A 72-residue minibinder against an Hpt domain protein, mutation by mutation

The target is the Hpt domain protein from Pirellula sp. SH-Sr6A.

Target sequence: MLMNKKLHSPLAFDPDFTPVLIEFVSNLRLRDAAIREALRSKDLPSLRRIAHQLKGAFGAYGFPALTNLAADVERLIDSGEGLRDIAIASDRLLDAMSLVSAEPETL
Starting binder: SLREAFREFIRLLREEGLSPREAIEEVARKYGGESPEVSELIREFQEYLDENPADRPEARHYMVKLFLEFEQ

Predicted complex (target, then binder):
Amino acid sequence: MLMNKKLHSPLAFDPDFTPVLIEFVSNLRLRDAAIREALRSKDLPSLRRIAHQLKGAFGAYGFPALTNLAADVERLIDSGEGLRDIAIASDRLLDAMSLVSAEPETL
Amino acid sequence: SLREAFREFIRLLREEGLSPREAIEEVARKYGGESPEVSELIREFQEYLDENPADRPEARHYMVKLFLEFEQ
């Protein structure tokens, strides 16, 4: 059985960021649900707005891999790509979001 | 200090329930004029709010970004 490795932020080591980081990570389930709903309803303007917001937030909170994944979703929508490619990119973002942790990385 | 101003801004949002505008105005009253860095941080955040009608999550993320830039 492979252990899933969580994604961590260097800001988790700074106690002044702990409250905002915990709150941000805890709210990712709401962002997850909003992405899934936008995909189901084919609401690309909402999906783009969520991806743009997540790109900024992941950049601010020190999750560069997720910044890139969110940027990919936004870029594909702006390029006029088909729903299949947008859904694939969105699923990659959702998968990575499920690994995000507010805890400091050990060792 | 920048760190103290940042900490108070976050506290005002989370513990006092203030809007980002209310929180930065209180931080400006407490810490404005403390140093050029603090004054500039406050000014840049207020400009952001003027250009981006408040969405609390986005405003909070932007303050985190600004603080990290200014602490450099």
């Amino acid at each position: 059985m492979l252990m899933n490795k969580k994604l961590h932020s260097p800001l988790a080591f700074d106690p002044d960021f702990t409250p905002v980081l915990i709150e941000f990570v805890s709210n990712l389930r709401l962002r997850d649900a909003a992405i899934r709903e936008a995909l189901r309803s084919k609401d690309l303007p909402s999906l783009r707005r969520i991806a743009h917001q997540l790109k900024g937030a992941f950049g601010a909170y020190g999750f560069p891999a997720l910044t890139n994944l969110a940027a990919d979703v936004e870029r594909l929508i702006d390029s006029g790509e088909g729903l299949r490619d947008i859904a694939i990119a969105s699923d990659r973002l959702l998968d990575a979001m499920s690994l995000v942790s507010a805890e400091p990385e050990t060792l | 200090s920048l760190r103290e101003a940042f900490r108070e801004f976050i506290r005002l949002l989370r513990e006092e329930g203030l809007s980002p505008r209310e929180a930065i105005e209180e931080v400006a009253r407490k810490y404005g004029g403390e140093s050029p860095e603090v004054s500039e941080l406050i000014r840049e955040f207020q400009e952001y709010l003027d250009e981006n009608p408040a969405d609390r999550p986005e405003a909070r993320h932007y303050m985190v970004k600004l603080f990290l830039e200014f602490e450099q």

The structures and binding effects described here are all calculated; none has been measured, and whether any of these designs really binds is unknown.

1. The first mutant carries p.Arg60Leu, in the binder's helix 4. In the starting design, which is the current lead, Arg60 packs against the target's Val20 and forms a salt bridge with the target's Glu23. With leucine there, predicted affinity is much higher, and the mutation is carried forward. Leu60 keeps the packing on Val20 but gives up the salt bridge, while the binder's Arg56 now pairs with Glu23 instead. The likely reason is that an apolar side chain suits Val20 better than a charged one, at little cost if Arg56 takes over the charge pairing.

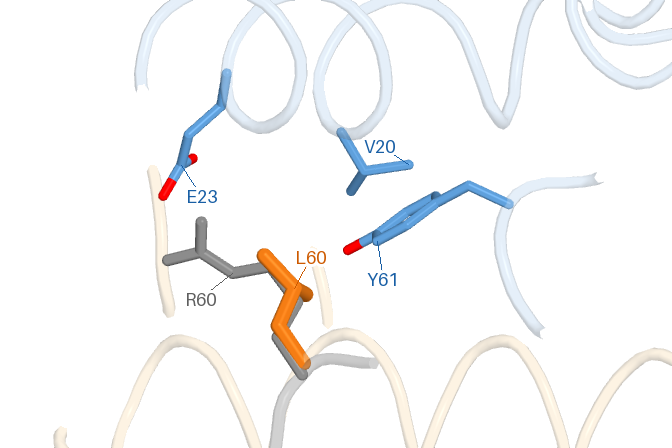
Close-up of p.Arg60Leu with the old side chain in gray, the new one in orange and the target's Val20, Glu23 and Tyr61 in blue. Here and below, any dashes link polar atoms that lie close in one sampled model; only those that persist from model to model count as bonds in the text.

2. Next comes p.His61Asp, one position along helix 4. In the current lead, His61 packs against the target's Gly56, Ala57, Ala60 and Tyr61. The aspartate mutant comes out ahead in the prediction and becomes the current lead. Asp61 still packs on Ala57 and Tyr61, reaches Phe24, and adds a salt bridge with the target's Arg31 and a hydrogen bond to Tyr61. A smaller side chain may simply fit better here, and the new charge pairing may help too; this mutant cannot separate the two.

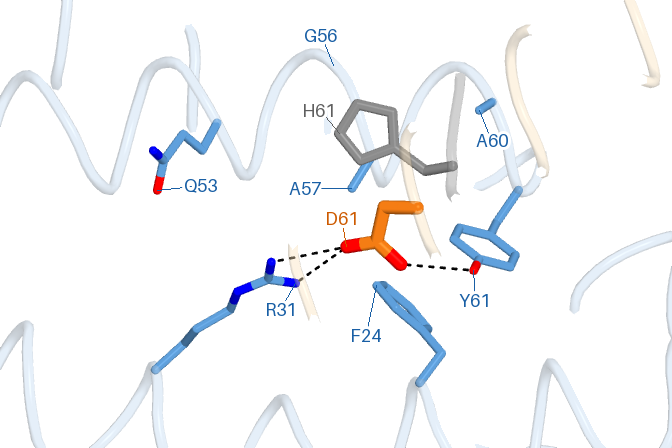
Close-up of p.His61Asp beside the target's Phe24, Arg31, Gln53, Gly56, Ala57, Ala60 and Tyr61.

3. This mutant combines p.Arg14Met in helix 1 with p.Arg56Asn in helix 4. Both arginines form salt bridges with the target's Glu23, and Arg14 also packs on Pro19 and hydrogen-bonds to its backbone. Together the two mutations are computed to be strongly unfavorable, so the current lead stays. Met14 packs on Pro19 and Glu23, but Asn56 has no steady contact with the target. Glu23 has lost both of its positively charged partners at once, which probably matters, though the share owed to each mutation is unknown.

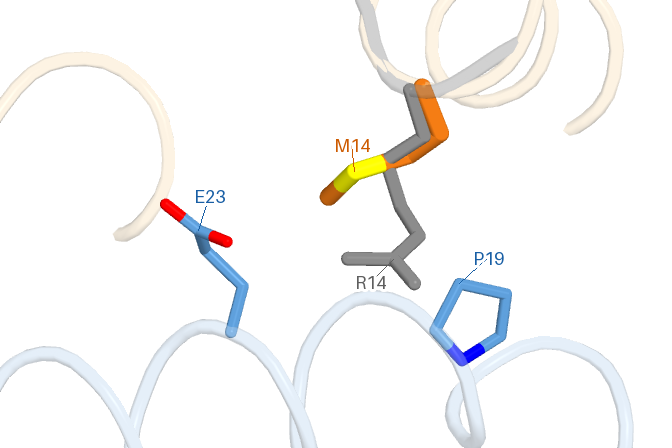
Close-up of p.Arg14Met beside the target's Pro19 and Glu23.

4. Position 61 is revisited with p.Asp61Arg. Asp61 packs on the target's Phe24, Ala57 and Tyr61, pairs with Arg31 and hydrogen-bonds to Tyr61. The modelled interaction gets much weaker with arginine, and the aspartate is kept. The model cannot place Arg61 reliably, so there are no new contacts to interpret. A plausible cause is that a long, positive side chain replaces a short, negative one close to the target's own positive Arg31.

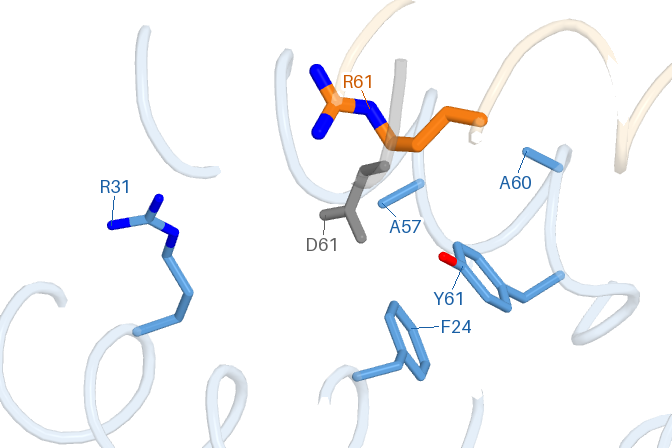
Close-up of p.Asp61Arg beside the target's Phe24, Arg31, Ala57, Ala60 and Tyr61.

5. Two helix 1 mutations arrive together: p.Arg7Tyr and p.Ile10Leu. Arg7 forms a salt bridge with the target's Asp16, and Ile10 packs on the target's Val20. For the pair, predicted affinity decreases sharply, and neither is carried forward. Tyr7 packs on Asp16 and hydrogen-bonds to its backbone, while Leu10 still packs on Val20; elsewhere, the binder's Val64 loses its packing on Phe17. Tyrosine cannot replace arginine's positive charge opposite Asp16, which may explain part of the loss, but the two mutations are not separated here.

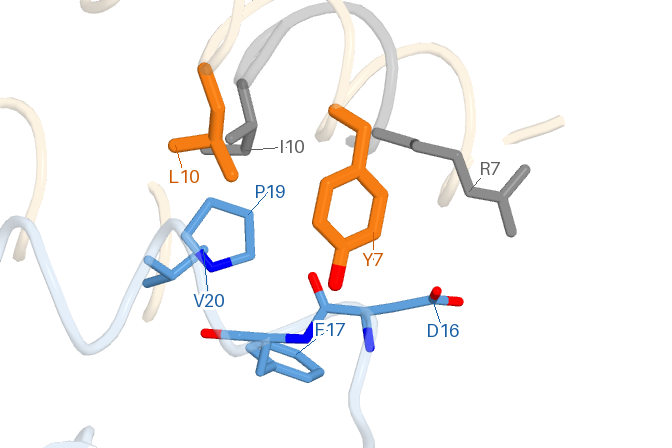
Close-up of p.Arg7Tyr and p.Ile10Leu beside the target's Asp16, Phe17, Pro19 and Val20.

6. In p.Arg14Lys, one positively charged residue replaces another in helix 1. Arg14 packs on the target's Pro19, hydrogen-bonds to its backbone and forms a salt bridge with Glu23. Predicted affinity is essentially unchanged, and the current lead keeps its arginine. Lys14 retains the packing and the salt bridge but not the hydrogen bond, and the binder's Ile10 now also packs on Pro19. Conserving the charge probably accounts for the near tie.

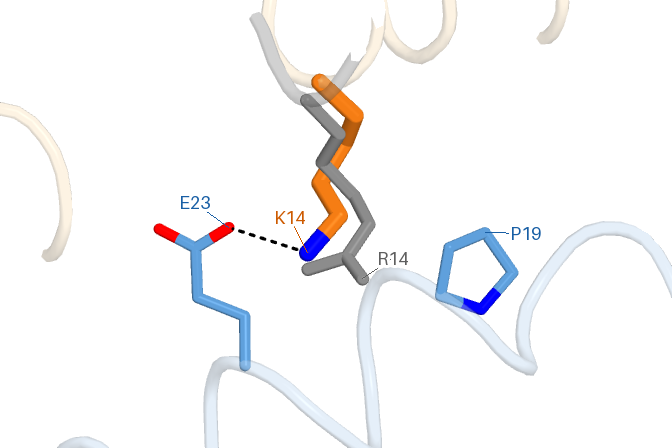
Close-up of p.Arg14Lys beside the target's Pro19 and Glu23.

7. Another mutant changes the same position with p.Arg14Leu, alongside p.Pro53Gln in the loop before helix 4. Arg14 has the Pro19 and Glu23 contacts just described; Pro53 has no steady contact with the target. This pair is computed to be favorable, and both mutations join the current lead. Leu14 packs on Pro19 and Glu23, and Gln53, like the proline, makes no steady contact. The binder's Glu58 gains a salt bridge with the target's Arg49, while Arg56 loses its own with Glu23. Leucine's apolar surface may suit Pro19, but the contribution of Gln53 cannot be ruled out.

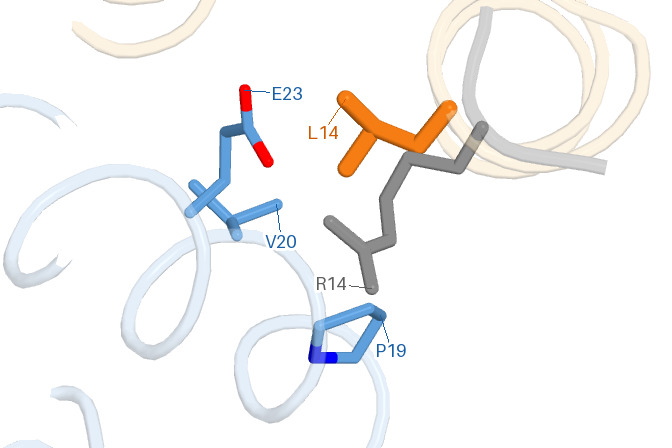
Close-up of p.Arg14Leu beside the target's Pro19, Val20 and Glu23.

8. The next mutation, p.Val64Ser, is in helix 4. Val64 packs on two aromatic residues of the target, Phe17 and Tyr61. With serine, the modelled interaction becomes far weaker, and valine stays in the current lead. The binder shifts in its predicted pose, leaving Ser64 with only slight contact with the target's Ala60. Serine is smaller and more polar than valine, so it probably offers too little apolar surface to hold this spot.

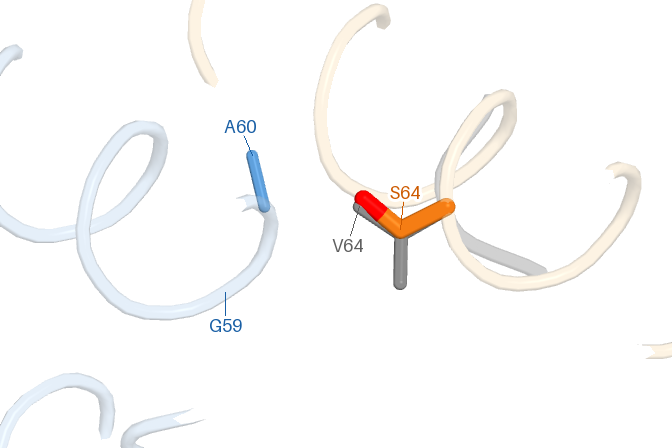
Close-up of p.Val64Ser, with the old binder laid onto the new pose, beside the target's Gly59 and Ala60.

9. Two helix 4 mutations are tried together: p.Arg56Gln and p.Leu68Ala. In the current lead Arg56 no longer has a steady contact with the target, while Leu68 packs on the target's Leu11. The double mutant comes out behind in the prediction and is dropped. Gln56 gains a hydrogen bond to Glu23, but Ala68 touches nothing steadily, and the salt bridge between the binder's Glu58 and the target's Arg49 disappears. Alanine is probably too short to replace leucine's packing, although the pairing leaves the blame unassigned.

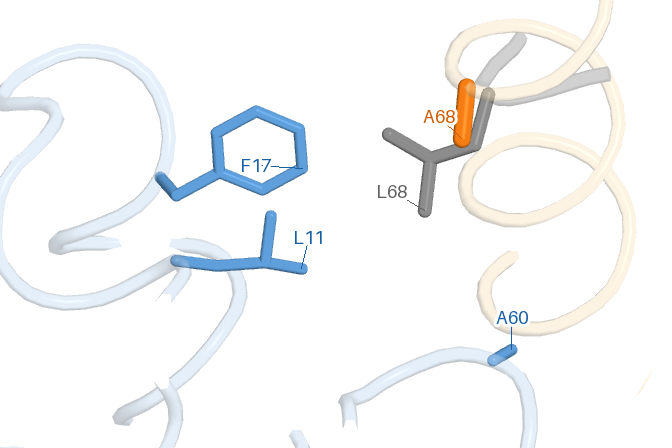
Close-up of p.Leu68Ala beside the target's Leu11, Phe17 and Ala60.

10. Here p.Ile10Leu is tested alone. Ile10, in helix 1, packs on the target's Val20. Predicted affinity is lower, so isoleucine remains in the current lead. Leu10 also packs on Val20, but two contacts in helix 4 are lost: Glu58 with the target's Arg49, and Val64 with Phe17. The two side chains are equally apolar and differ only in shape, so shape may be what matters; the direct contacts at position 10 do not explain the drop.

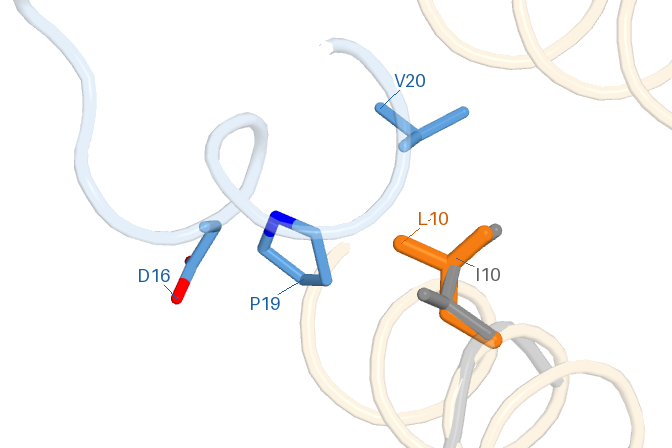
Close-up of p.Ile10Leu beside the target's Asp16, Pro19 and Val20.

11. Near the end of helix 4, p.Phe67Leu exchanges an aromatic side chain for an aliphatic one. Phe67 packs on the target's Phe17. The prediction barely separates this mutant from the current lead, which is left as it was. Leu67 packs on Phe17 as well, suggesting that this position needs apolar bulk more than an aromatic ring.

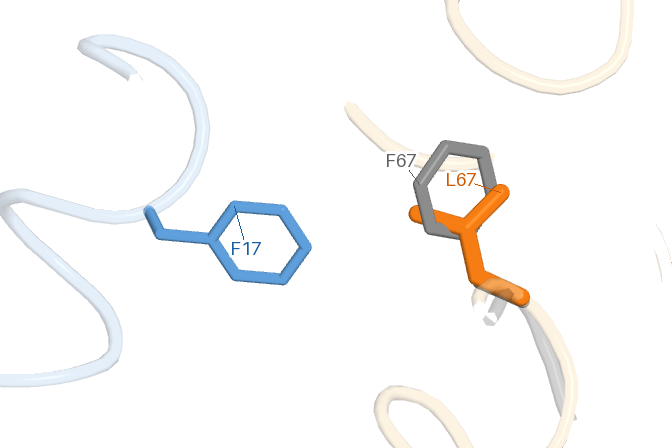
Close-up of p.Phe67Leu beside the target's Phe17.

12. This mutant joins p.Arg7Leu in helix 1 with p.Asp61Glu in helix 4. Arg7 packs on the target's Asp16 and forms a salt bridge with it; Asp61 pairs with Arg31, packs on Ala57 and Tyr61, and hydrogen-bonds to Tyr61. The combination is computed to be unfavorable, and the current lead stands. Leu7 keeps only the packing on Asp16. Glu61 packs on Ala57 and Ala60 and hydrogen-bonds to the backbone of Ala57, without the Arg31 salt bridge. The binder's Pro57 and Glu58 also lose target contacts. Losing the positive charge opposite Asp16 is one likely cost, but the longer acid at 61 may be another.

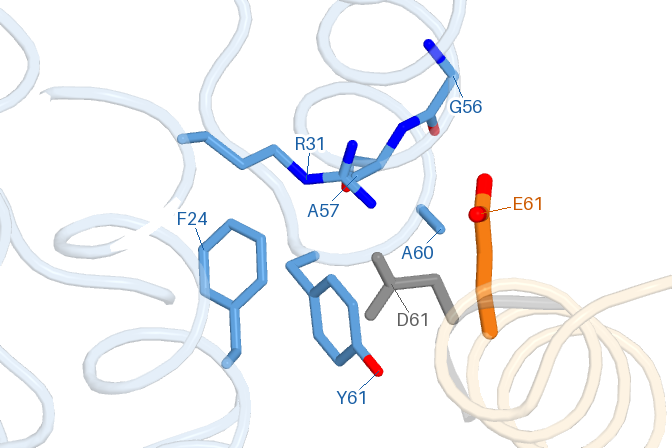
Close-up of p.Asp61Glu beside the target's Phe24, Arg31, Gly56, Ala57, Ala60 and Tyr61.

13. A further look at position 61 uses p.Asp61Val, which removes the charge but keeps the side chain compact. Asp61 makes the same contacts with Arg31, Ala57 and Tyr61 as before. Predicted affinity hardly moves, and aspartate is retained. Val61 packs on Ala57 and Tyr61 but has neither the salt bridge nor the hydrogen bond. Compactness may therefore count for more here than charge, with apolar packing making up for the lost polar contacts.

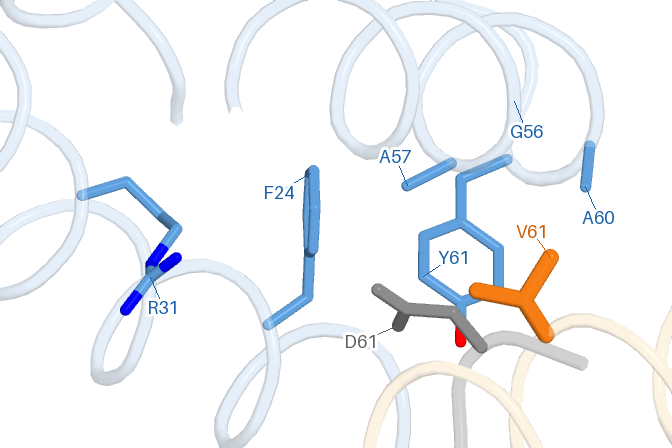
Close-up of p.Asp61Val beside the target's Phe24, Arg31, Gly56, Ala57, Ala60 and Tyr61.

14. At the start of helix 1, the mutation is p.Arg3His. Arg3 forms salt bridges with two acidic residues of the target, Asp14 and Asp16. Histidine makes the modelled interaction weaker, and arginine is kept. His3 has only a slight contact with Asp16. It is shorter than arginine and carries less positive charge near neutral pH, which fits the loss of both salt bridges.

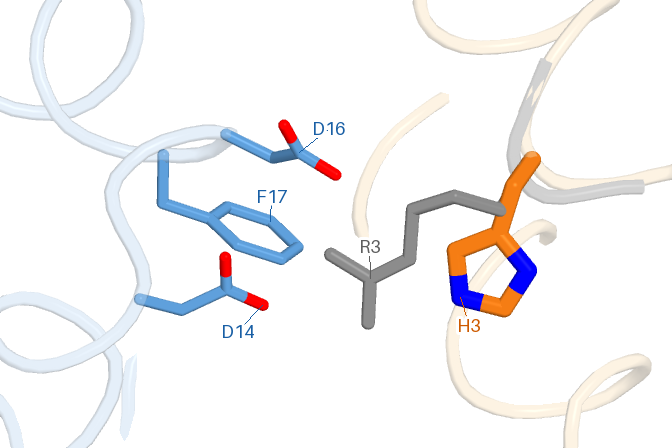
Close-up of p.Arg3His beside the target's Asp14, Asp16 and Phe17.

15. Also in helix 1, p.Phe6Glu replaces an aromatic residue with an acidic one. Phe6 packs on the target's Phe17. Predicted affinity falls steeply, and the current lead keeps phenylalanine. The position of Glu6 is too uncertain to read contacts from. A charged side chain is a poor substitute for an aromatic one against Phe17, which probably underlies the result.

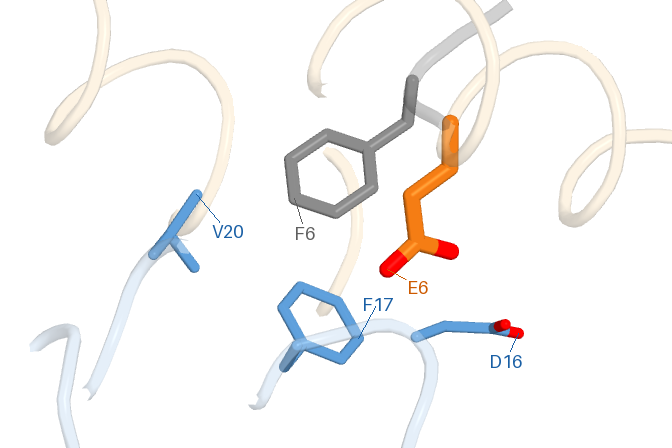
Close-up of p.Phe6Glu beside the target's Asp16, Phe17 and Val20.

16. The mutation p.Leu60His returns to helix 4. Leu60 packs on the target's Val20 and Glu23. This mutant falls behind the current lead in the prediction, and leucine stays. His60 still packs on both residues and adds packing and a hydrogen bond to Tyr61, while the binder's Val64 loses its contact with Phe17. The gained contacts do not explain the drop; a more polar side chain beside Val20 may be part of it.

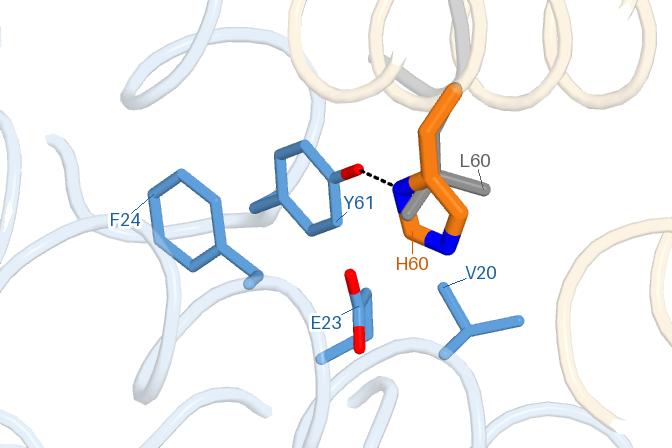
Close-up of p.Leu60His beside the target's Val20, Glu23, Phe24 and Tyr61.

The best design overall therefore carries p.Arg14Leu, p.Pro53Gln, p.Arg60Leu and p.His61Asp, and its predicted affinity is much higher than that of the starting binder.

Final binder: SLREAFREFIRLLLEEGLSPREAIEEVARKYGGESPEVSELIREFQEYLDENQADRPEALDYMVKLFLEFEQ

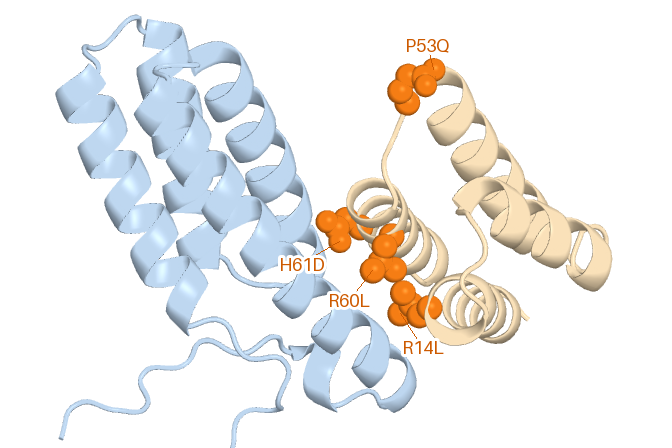
The whole final complex, with the target in pale blue, the binder in pale orange and the side chains that differ from the starting design as orange spheres.

What this target wants from a binder, as far as the predictions show, is an apolar core with charges placed around it. Around the target's Phe17, they favor phenylalanine at binder position 6 and valine at 64, with either phenylalanine or leucine at 67. Glutamate at 6 and serine at 64 are the changes to avoid. Beside Val20, they favor isoleucine at 10 over leucine, and leucine at 60 over arginine or histidine. Leucine at 68 appears useful against Leu11, though alanine was tried only alongside another mutation.

The target's acidic Asp14 and Asp16 favor arginine at position 3. Arginine at 7 also looks worth keeping, but both of its replacements came with a second mutation. At position 14, arginine and lysine are nearly equal; leucine looks better and methionine worse, each judged only in a pair. At position 61, compact aspartate or valine is favored, arginine is strongly disfavored, and glutamate is doubtful because it too was tested in a pair. An added hydrogen bond or salt bridge is no guarantee of a better prediction here: His60 gains a hydrogen bond and still falls behind, while Leu60 gives up a salt bridge and comes out well ahead.